Nanobody design against a DUF4326 domain-containing protein

The target is a DUF4326 domain-containing protein from Rhodobacterales.

Target sequence: MSPKRIQMTRQKPWRHEHPDAVIVARPSKWGNPFKIGAARCSRRGGTYLEERVKDAETAVRFFRDMLSYQKRPYPSQEEIAAELRGRDLACWCPLDQPCHADVLLELANRDA

Starting nanobody, numbered sequentially along the chain: QVQLVESGGGLVQAGDSLRLSCAASGLTDSIFLMGWFRQAPGREREFVASIFLGSGNTYGTDSVKGRFAISRDNAKNTMYLQMNSLKPEDTAVYYCAALALSPGLEIEEYWGQGTQVTVSS

Predicted complex (target, then binder):
């Protein structure tokens, strides 16, 4: 079975069906630092990048670009592969919405 | 814990070129994105251009498209803004900015003090 994203809910005991899933929502070290709606830290001159984190798609795109270089403190490609390969990833995001977990699934399950 | 220092500003005539530099120092390993903003007198600070340091992907505002190019030299922790075909409307204080990731996965922002660019007609 290919590893997949699992939506966490409070109404279903999702862990019973997915006992080995890794939680990738904040505050886990696997979280996405790009919060939707954040006009990060600028109150006087507009947004930092013009392109605010306005929706899930933008948050995921920024997450992917950050991972292409960032050395710390986010886990490295080696750590992503070692800890997440072959595992389902659980997050609060609806399955019909973009989620950074999809990026982690891709990176963790690449062949070496 | 990150310090940014801009340089390269000055007074030039319309049509001239300038290259701005922004040198980052301190705990630079956590920086993932750098960019330029500018502020003209009486106006709000506006975004000019940005670059993701890893991928090299860039984004720039439409008013400078084709005239300004952002680049970086990661070995020197330095970002550049090449400004060509300058217009009086480009007159502003140009600020370097950087985004870094903190250990709690919060995004920290850092700003330089700014460098003046004045373009005379």
């Amino acid at each position: 079975m290919s590893p997949k994203r699992i939506q966490m809910t409070r109404q279903k005991p999702w862990r019973h069906e997915h006992p080995d899933a890794v939680i990738v929502a904040r505050p886990s070290k696997w979280g996405n630092p790009f919060k939707i709606g954040a006009a990060r830290c600028s109150r006087r001159g507009g947004t930092y990048l013009e392109e605010r984190v306005k929706d899930a798609e933008t948050a995921v795109r920024f997450f992917r670009d950050m991972l292409s270089y960032q050395k710390r403190p986010y886990p490295s490609q080696e750590e992503i592969a070692a800890e997440l390969r072959g595992r389902d990833l659980a997050c609060w995001c609806p399955l019909d919405q973009p989620c950074h977990a999809d990026v982690l699934l891709e990176l963790a399950n690449r062949d070496a | 814990q990150v310090q940014l220092v801009e340089s390269g500003g000055g007074l030039v005539q319309a049509g001239d070129s300038l290259r701005l530099s922004c040198a980052a120092s301190g705990l630079t390993d956590s920086i993932f994105l750098m960019g330029w903003f500018r502020q003209a007198p009486g106006r709000e600070r506006e975004f000019v251009a940005s670059i993701f340091l890893g991928s090299g992907n860039t984004y720039g505002t439409d008013s400078v498209k084709g005239r300004f190019a952002i680049s970086r030299d990661n070995a020197k922790n330095t970002m550049y803004l090449q400004m060509n075909s300058l217009k009086p409307e480009d007159t502003a204080v140009y600020y370097c900015a950087a985004l870094a990731l903190s250990p709690g996965l919060e995004i920290e922002e850092y700003w330089g003090q700014g460098t003046q660019v004045t373009v005379s007609s």

All structures and binding changes here are computed predictions, not laboratory measurements.

Trial 1. The binder's Ala100, in CDR3, changes to Gly. The alanine has no lasting contact with the target. According to the structural model, the change leaves binding about the same. Glycine makes no steady contact either, so the missing methyl group probably contributes little. The starting sequence remains the working design.

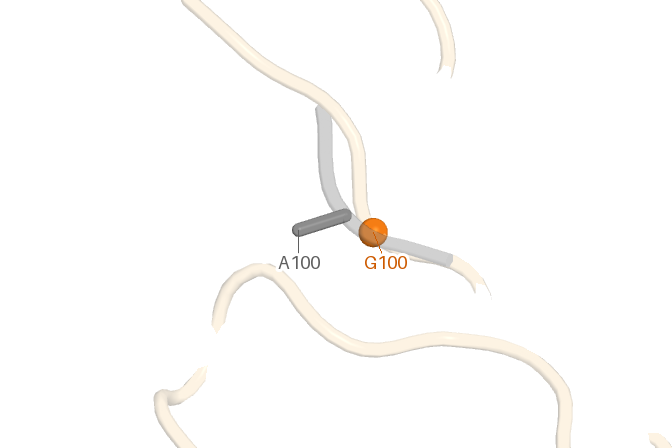
Ala100 to Gly, with no target residue near enough to draw; close-ups show old side chains in gray, new ones in orange and target residues in blue. Each close-up shows one of several predicted models, with close polar atoms joined by dashes; the discussion ignores those that don't recur across predictions.

Trial 2. Ser55 to Met alters a CDR2 residue whose backbone hydrogen-bonds to the target's helical Ser68. With this change, the predicted complex seems more loosely bound. Methionine rests against Ser68 without that bond, and the nanobody shifts, losing its Leu99 contact with target Tyr48 and its Glu106 salt bridge to target Lys35. A long side chain may not fit so close to the helix. Ser55 stays.

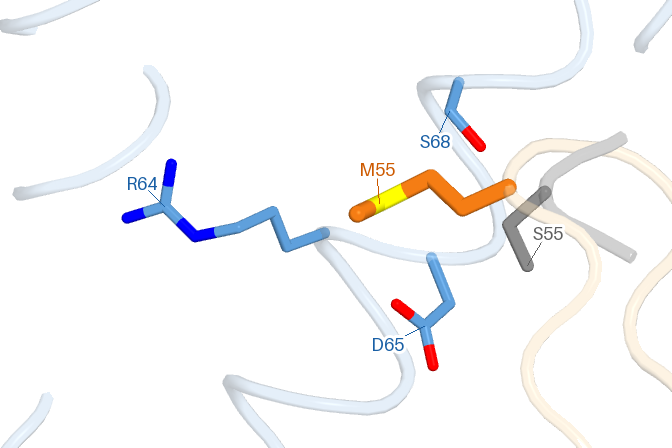
Ser55 to Met beside target Arg64, Asp65 and Ser68.

Trial 3. Gly54 to Glu in CDR2 comes with Glu106 to Gln in CDR3. The glycine grazes target Ser68 and Tyr69, while the glutamate pairs with target Lys35. The changes seem to diminish predicted affinity sharply. No reliable placement of the binder emerges, so there are no new contacts to interpret. Crowding at the helix or loss of the charge pair could be responsible. Neither change is kept.

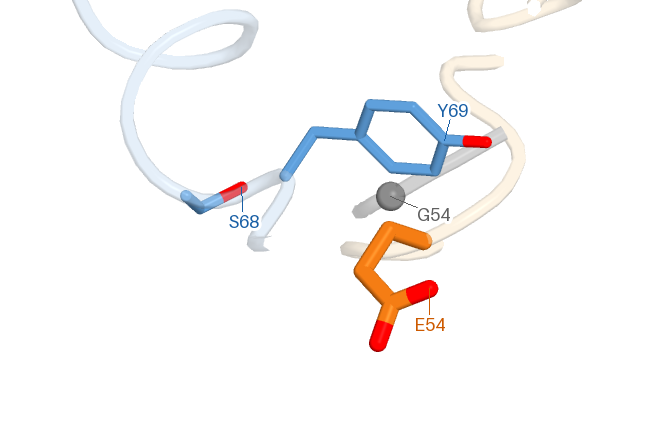
Gly54 to Glu beside target Ser68 and Tyr69.

Trial 4. Gly54 to Pro is paired with Leu101 to Ile. Gly54 only brushes the helix, whereas Leu101 in CDR3 nestles among target Pro33, Met66, Pro73 and Tyr74. With both in place, predicted binding falls. Proline meets Asp65, Met66 and Tyr69, but isoleucine retains only the target prolines. The binder moves, and its Ser55 and Asn57 lose their hydrogen bonds to the helix. Either a stiffer CDR2 or isoleucine's earlier branch point could explain this, and both changes are dropped.

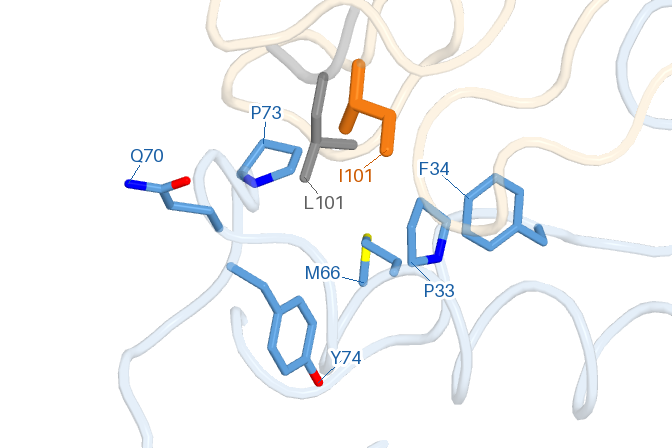
Leu101 to Ile among target Pro33, Phe34, Met66, Gln70, Pro73 and Tyr74.

Trial 5. Phe52 to Leu replaces a CDR2 ring lying against target Phe62 and Asp65. The computed verdict on binding: worsened. Leucine touches the same residues, but the surroundings rearrange. Binder Ser55 bonds to Asp65 instead of Ser68, Asn57 loses its bond to Asp65, and Phe32 leaves target Met66. The broad, flat ring probably seats CDR2 on the helix better, and it is retained.

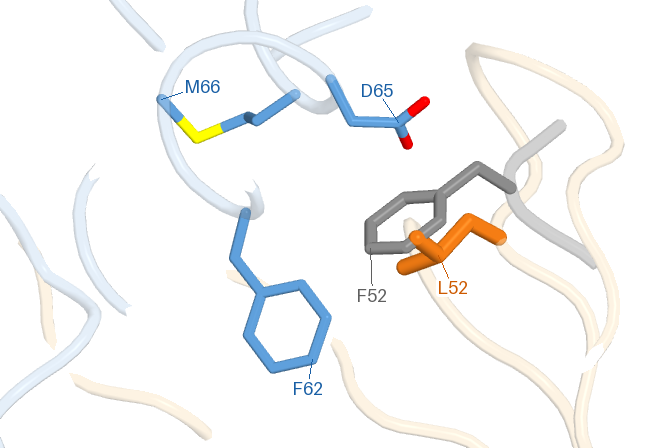
Phe52 to Leu beside target Phe62, Asp65 and Met66.

Trial 6. Leu105 to Tyr changes a CDR3 residue touching the target's loop residues Lys29, Gly31 and Tyr74. The variant is predicted to underperform the working design. Tyrosine keeps only Lys29, and the binder settles differently, gaining contacts with Asp65 while its Leu101 loses target Met66. The larger, rigid ring seems unable to occupy leucine's niche. Leu105 stays.

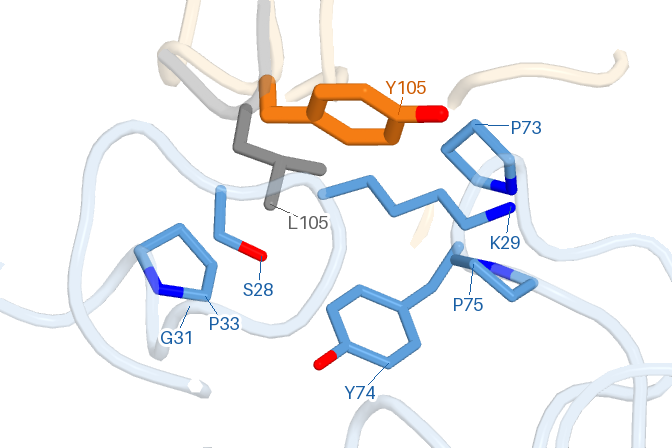
Leu105 to Tyr near target Lys29, Gly31, Pro33 and Tyr74.

Trial 7. Leu33 to Arg in CDR1 accompanies Ser102 to Thr in CDR3. The old residues make only glancing contact, with target Leu49 and Pro73 respectively. According to the structural model, the pair increases binding. Arg33 forms a salt bridge with target Glu51, while Thr102 still just skims Pro73. Binder Ser55 gains a hydrogen bond to Asp65, although Phe37 and Leu99 lose target Tyr48 and Glu106 loses Lys35. The new charge pair is a plausible cause, but neither change is tested alone. Both enter the working design.

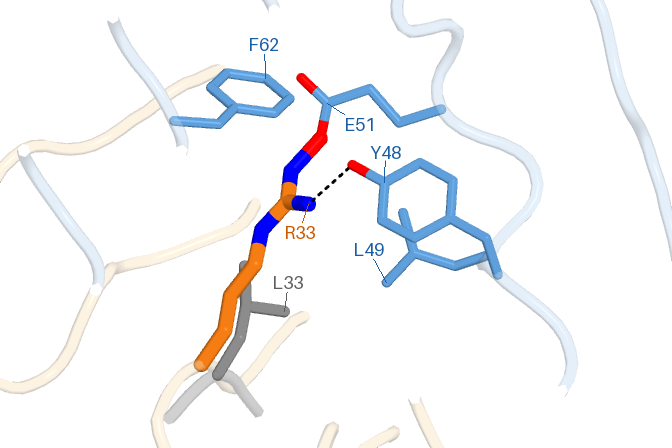
Leu33 to Arg near target Tyr48, Leu49, Glu51 and Phe62.

Trial 8. Leu53 to Ile reshapes the CDR2 side chain that leans on target Tyr69. With this change, the modelled complex seems more loosely bound. Isoleucine still touches Tyr69. Binder Ser30 loses target Pro73, while Asp29 gains bonds to Tyr69 and Lys71. These contacts do not clearly explain the decline, though leucine's shape may suit the ring better. Leu53 stays.

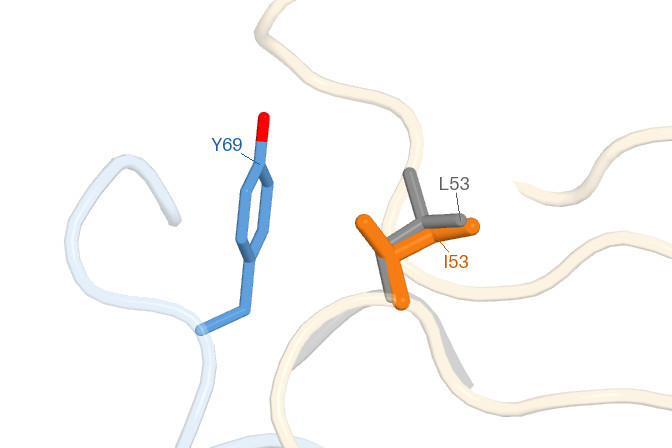
Leu53 to Ile beside target Tyr69.

Trial 9. Asn57 to Leu alters a CDR2 residue that sits against target Asp65 and hydrogen-bonds to it. The change seems to diminish predicted affinity greatly. The model finds no convincing arrangement of the complex. Leucine is similar in size to asparagine but cannot donate a side-chain hydrogen bond, so it likely leaves the carboxylate facing a greasy surface. Asn57 is retained.

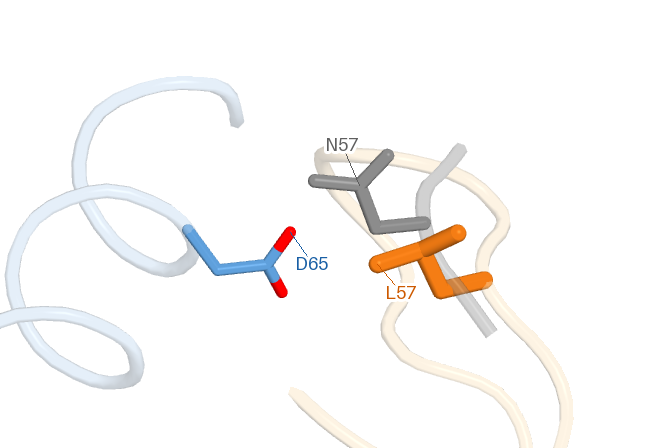
Asn57 to Leu beside target Asp65.

Trial 10. Leu101 to Phe and Glu106 to Asn both fall in CDR3. Leu101 occupies the patch of target Pro33, Met66, Pro73 and Tyr74, and Glu106 now forms a salt bridge with target Arg26. With these changes in place, predicted binding falls steeply. The binder's position becomes uncertain. Phenylalanine may overfill the patch, and asparagine cannot supply the negative charge, but the effects cannot be separated. Both changes are discarded.

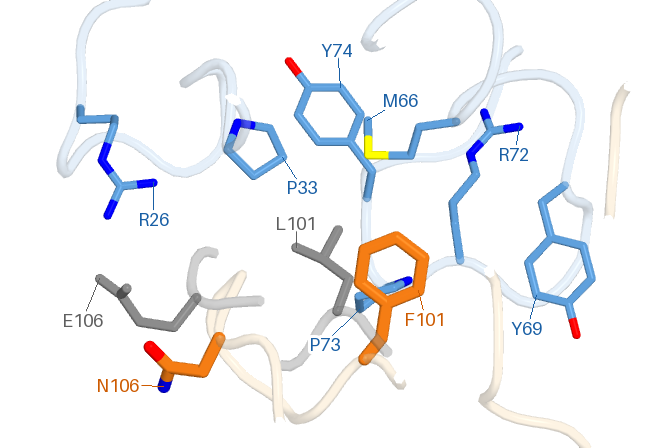
Leu101 to Phe and Glu106 to Asn near target Arg26, Pro33, Met66, Pro73 and Tyr74.

Trial 11. Ile31 to Arg changes a CDR1 residue that scarcely reaches target Tyr69. The predicted verdict on binding: worsened. Arg31 gains a backbone hydrogen bond to Tyr69, and binder Phe37 and Tyr59 pick up target Tyr48 and Glu51, but Leu101 loses target Tyr74. That loss in the hydrophobic patch may outweigh the additions. Ile31 stays.

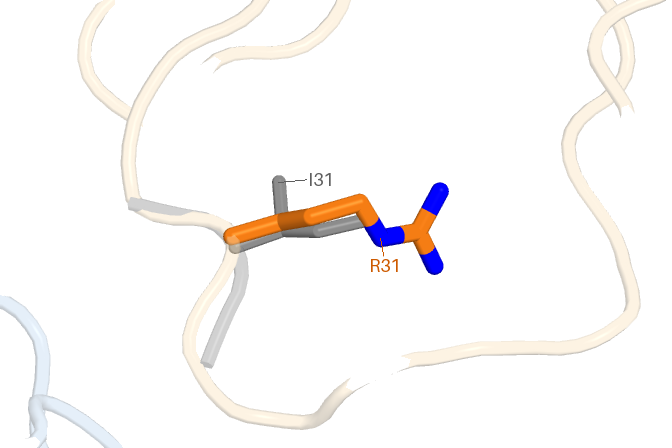
Ile31 to Arg, with no target residue near enough to draw.

Trial 12. Leu53 to Ser in CDR2 comes with Glu108 to Lys in CDR3. The leucine lies on target Tyr69, and the glutamate has no consistent partner. This variant is predicted to underperform the working design by a wide margin. Serine still reaches Tyr69 and lysine finds no steady contact, while binder Ser30 loses Pro73 and Leu101 loses Tyr74. Reduced hydrophobic cover on Tyr69 would fit the isoleucine result, although the charge reversal could also matter. Neither change is kept.

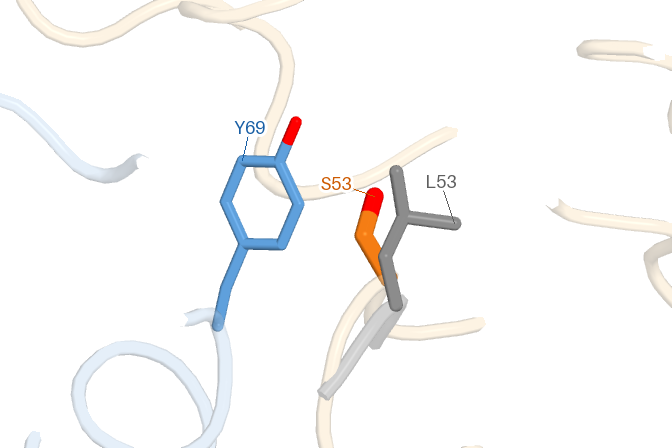
Leu53 to Ser beside target Tyr69.

Trial 13. Ser55 to Lys replaces a CDR2 residue that now touches and hydrogen-bonds to target Asp65. According to the structural model, the change greatly decreases binding. No dependable binding geometry results. Lysine could in principle pair with aspartate, but this outcome and the methionine one together suggest that the position suits a short side chain. Ser55 stays.

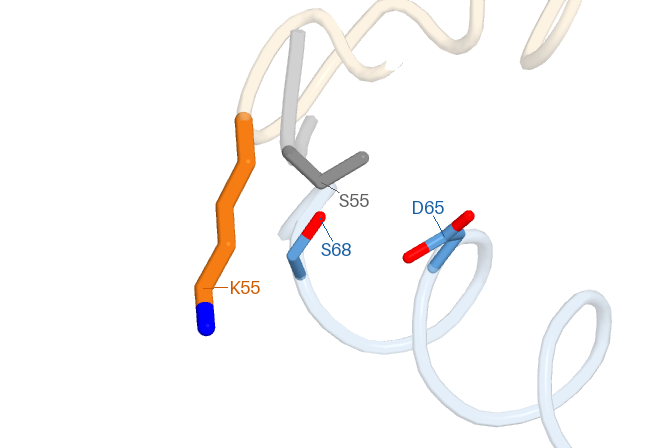
Ser55 to Lys beside target Asp65 and Ser68.

Trial 14. Glu109 to Ala shortens a CDR3 residue that contacts Thr47 and Tyr48 on a target strand and hydrogen-bonds to the backbone of Leu49. With this change, the predicted complex seems more tightly bound. Alanine keeps only Tyr48, but the binder's framework gains contacts, Phe37 with Tyr48 and Glu44 with Leu49. Binder Asp29 also reaches target Lys71, while Tyr59 loses a bond to Arg61. Removing a long, charged side chain may let the strand settle against the framework. Ala109 joins the working design.

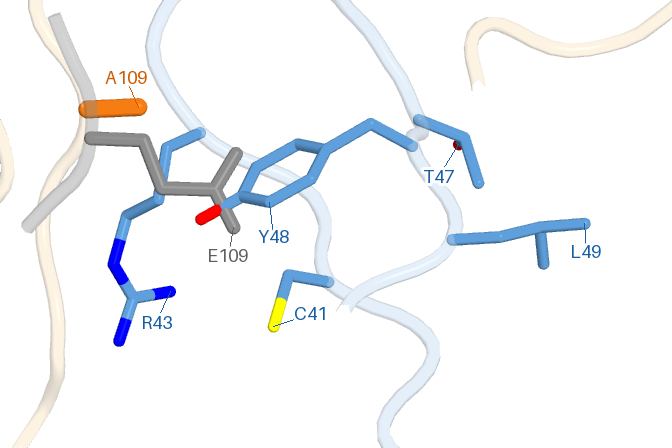
Glu109 to Ala near target Thr47, Tyr48 and Leu49.

Trial 15. Phe32 to Trp in CDR1 is combined with Gly54 to Leu in CDR2. Phe32 sits against target Phe34 and Met66, and Gly54 lightly touches Ser68 and Tyr69. The pair seems to diminish predicted affinity substantially. Tryptophan adds Tyr69 to the old contacts, leucine presses on Ser68 and Tyr69, and each makes a backbone hydrogen bond to Tyr69. However, the binder shifts, breaking its Arg33 salt bridge to target Glu50 and the framework contacts just gained. Extra bulk at either position may lever it out of place. Both changes are dropped.

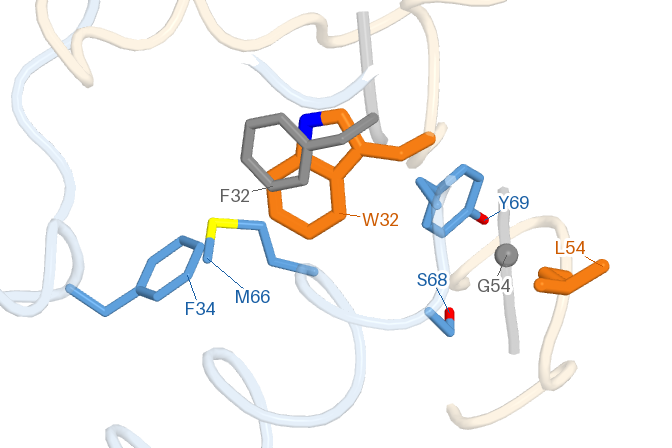
Phe32 to Trp and Gly54 to Leu near target Phe34, Met66, Ser68 and Tyr69.

Trial 16. Asp29 to Glu in CDR1 accompanies Pro103 to Leu in CDR3. The aspartate touches target Lys71, and the proline has no persistent contact. With both in place, predicted binding stays about level. Glutamate preserves the charge and the Lys71 contact, and leucine reaches target Pro73. These positions seem to tolerate the changes without profiting from them, and the working design is unchanged.

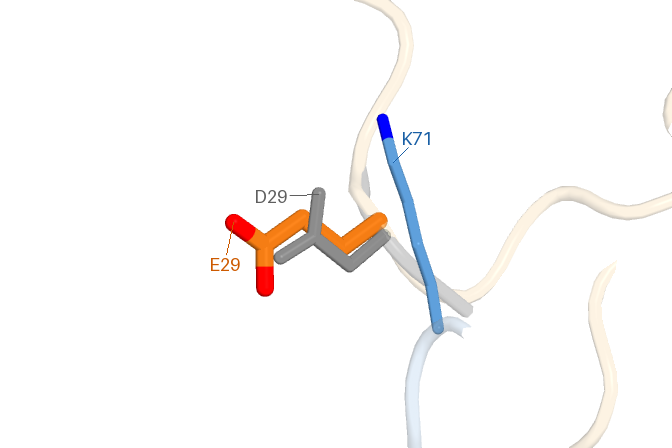
Asp29 to Glu beside target Lys71.

Trial 17. Tyr59 to Thr replaces a CDR2 ring that contacts target Arg61 and Phe62 and hydrogen-bonds to Asp65. The computed verdict on binding: improved. Threonine keeps Phe62 and now touches and hydrogen-bonds to Glu51. Binder Asp29 gains a salt bridge with target Arg72, while Ser55 packs less closely on Asp65. A compact hydroxyl-bearing side chain probably fits better between Glu51 and the helix. Thr59 is carried forward.

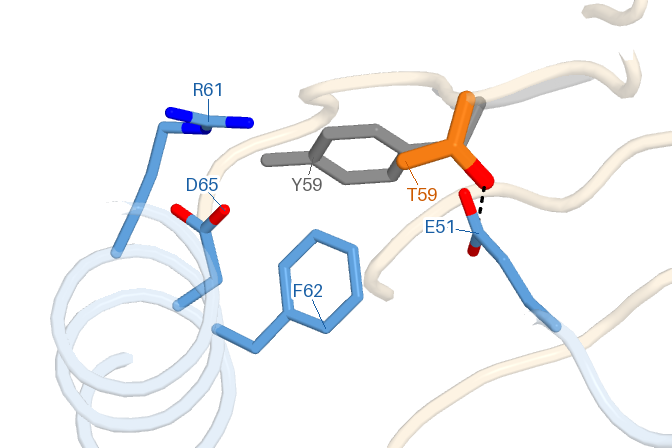
Tyr59 to Thr among target Glu51, Arg61, Phe62 and Asp65.

The best design overall carries Leu33 to Arg, Tyr59 to Thr, Ser102 to Thr and Glu109 to Ala. It is predicted to bind far better than the starting nanobody, with a confidently modelled interface.

Final sequence: QVQLVESGGGLVQAGDSLRLSCAASGLTDSIFRMGWFRQAPGREREFVASIFLGSGNTTGTDSVKGRFAISRDNAKNTMYLQMNSLKPEDTAVYYCAALALTPGLEIEAYWGQGTQVTVSS

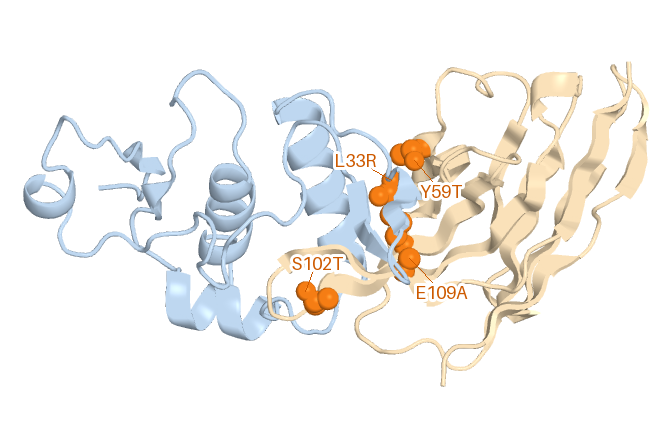
The final complex, with the target in pale blue, the binder in pale orange and the side chains that differ from the start as orange spheres.

Against the target helix from Phe62 to Tyr69, the predictions favor a closely fitted CDR2: aromatic Phe52 on Phe62, Leu53 on Tyr69, and small, polar Ser55 and Asn57 bonding to Asp65. Long side chains at binder position 55 and a nonpolar one at 57 are best avoided. Gly54 is also the safer choice, though its replacements all come with other changes.

The target's hydrophobic patch around Pro33, Phe34, Met66, Pro73 and Tyr74 is served by binder Phe32, Leu101 and Leu105. Every variant that enlarges or reshapes these residues fares worse in the model, although only position 105 is tested alone.

Around this core, the predictions favor complementary charges and compact side chains. Binder Arg33 pairs with target Glu50 and Glu51, Asp29 with Arg72, and Glu106 with Arg26. Thr59 offers Glu51 a hydroxyl, and Ala109 appears to leave room for target Tyr48 and Leu49 against the framework. Added contacts bring no predicted benefit in the variants that also shift the binder.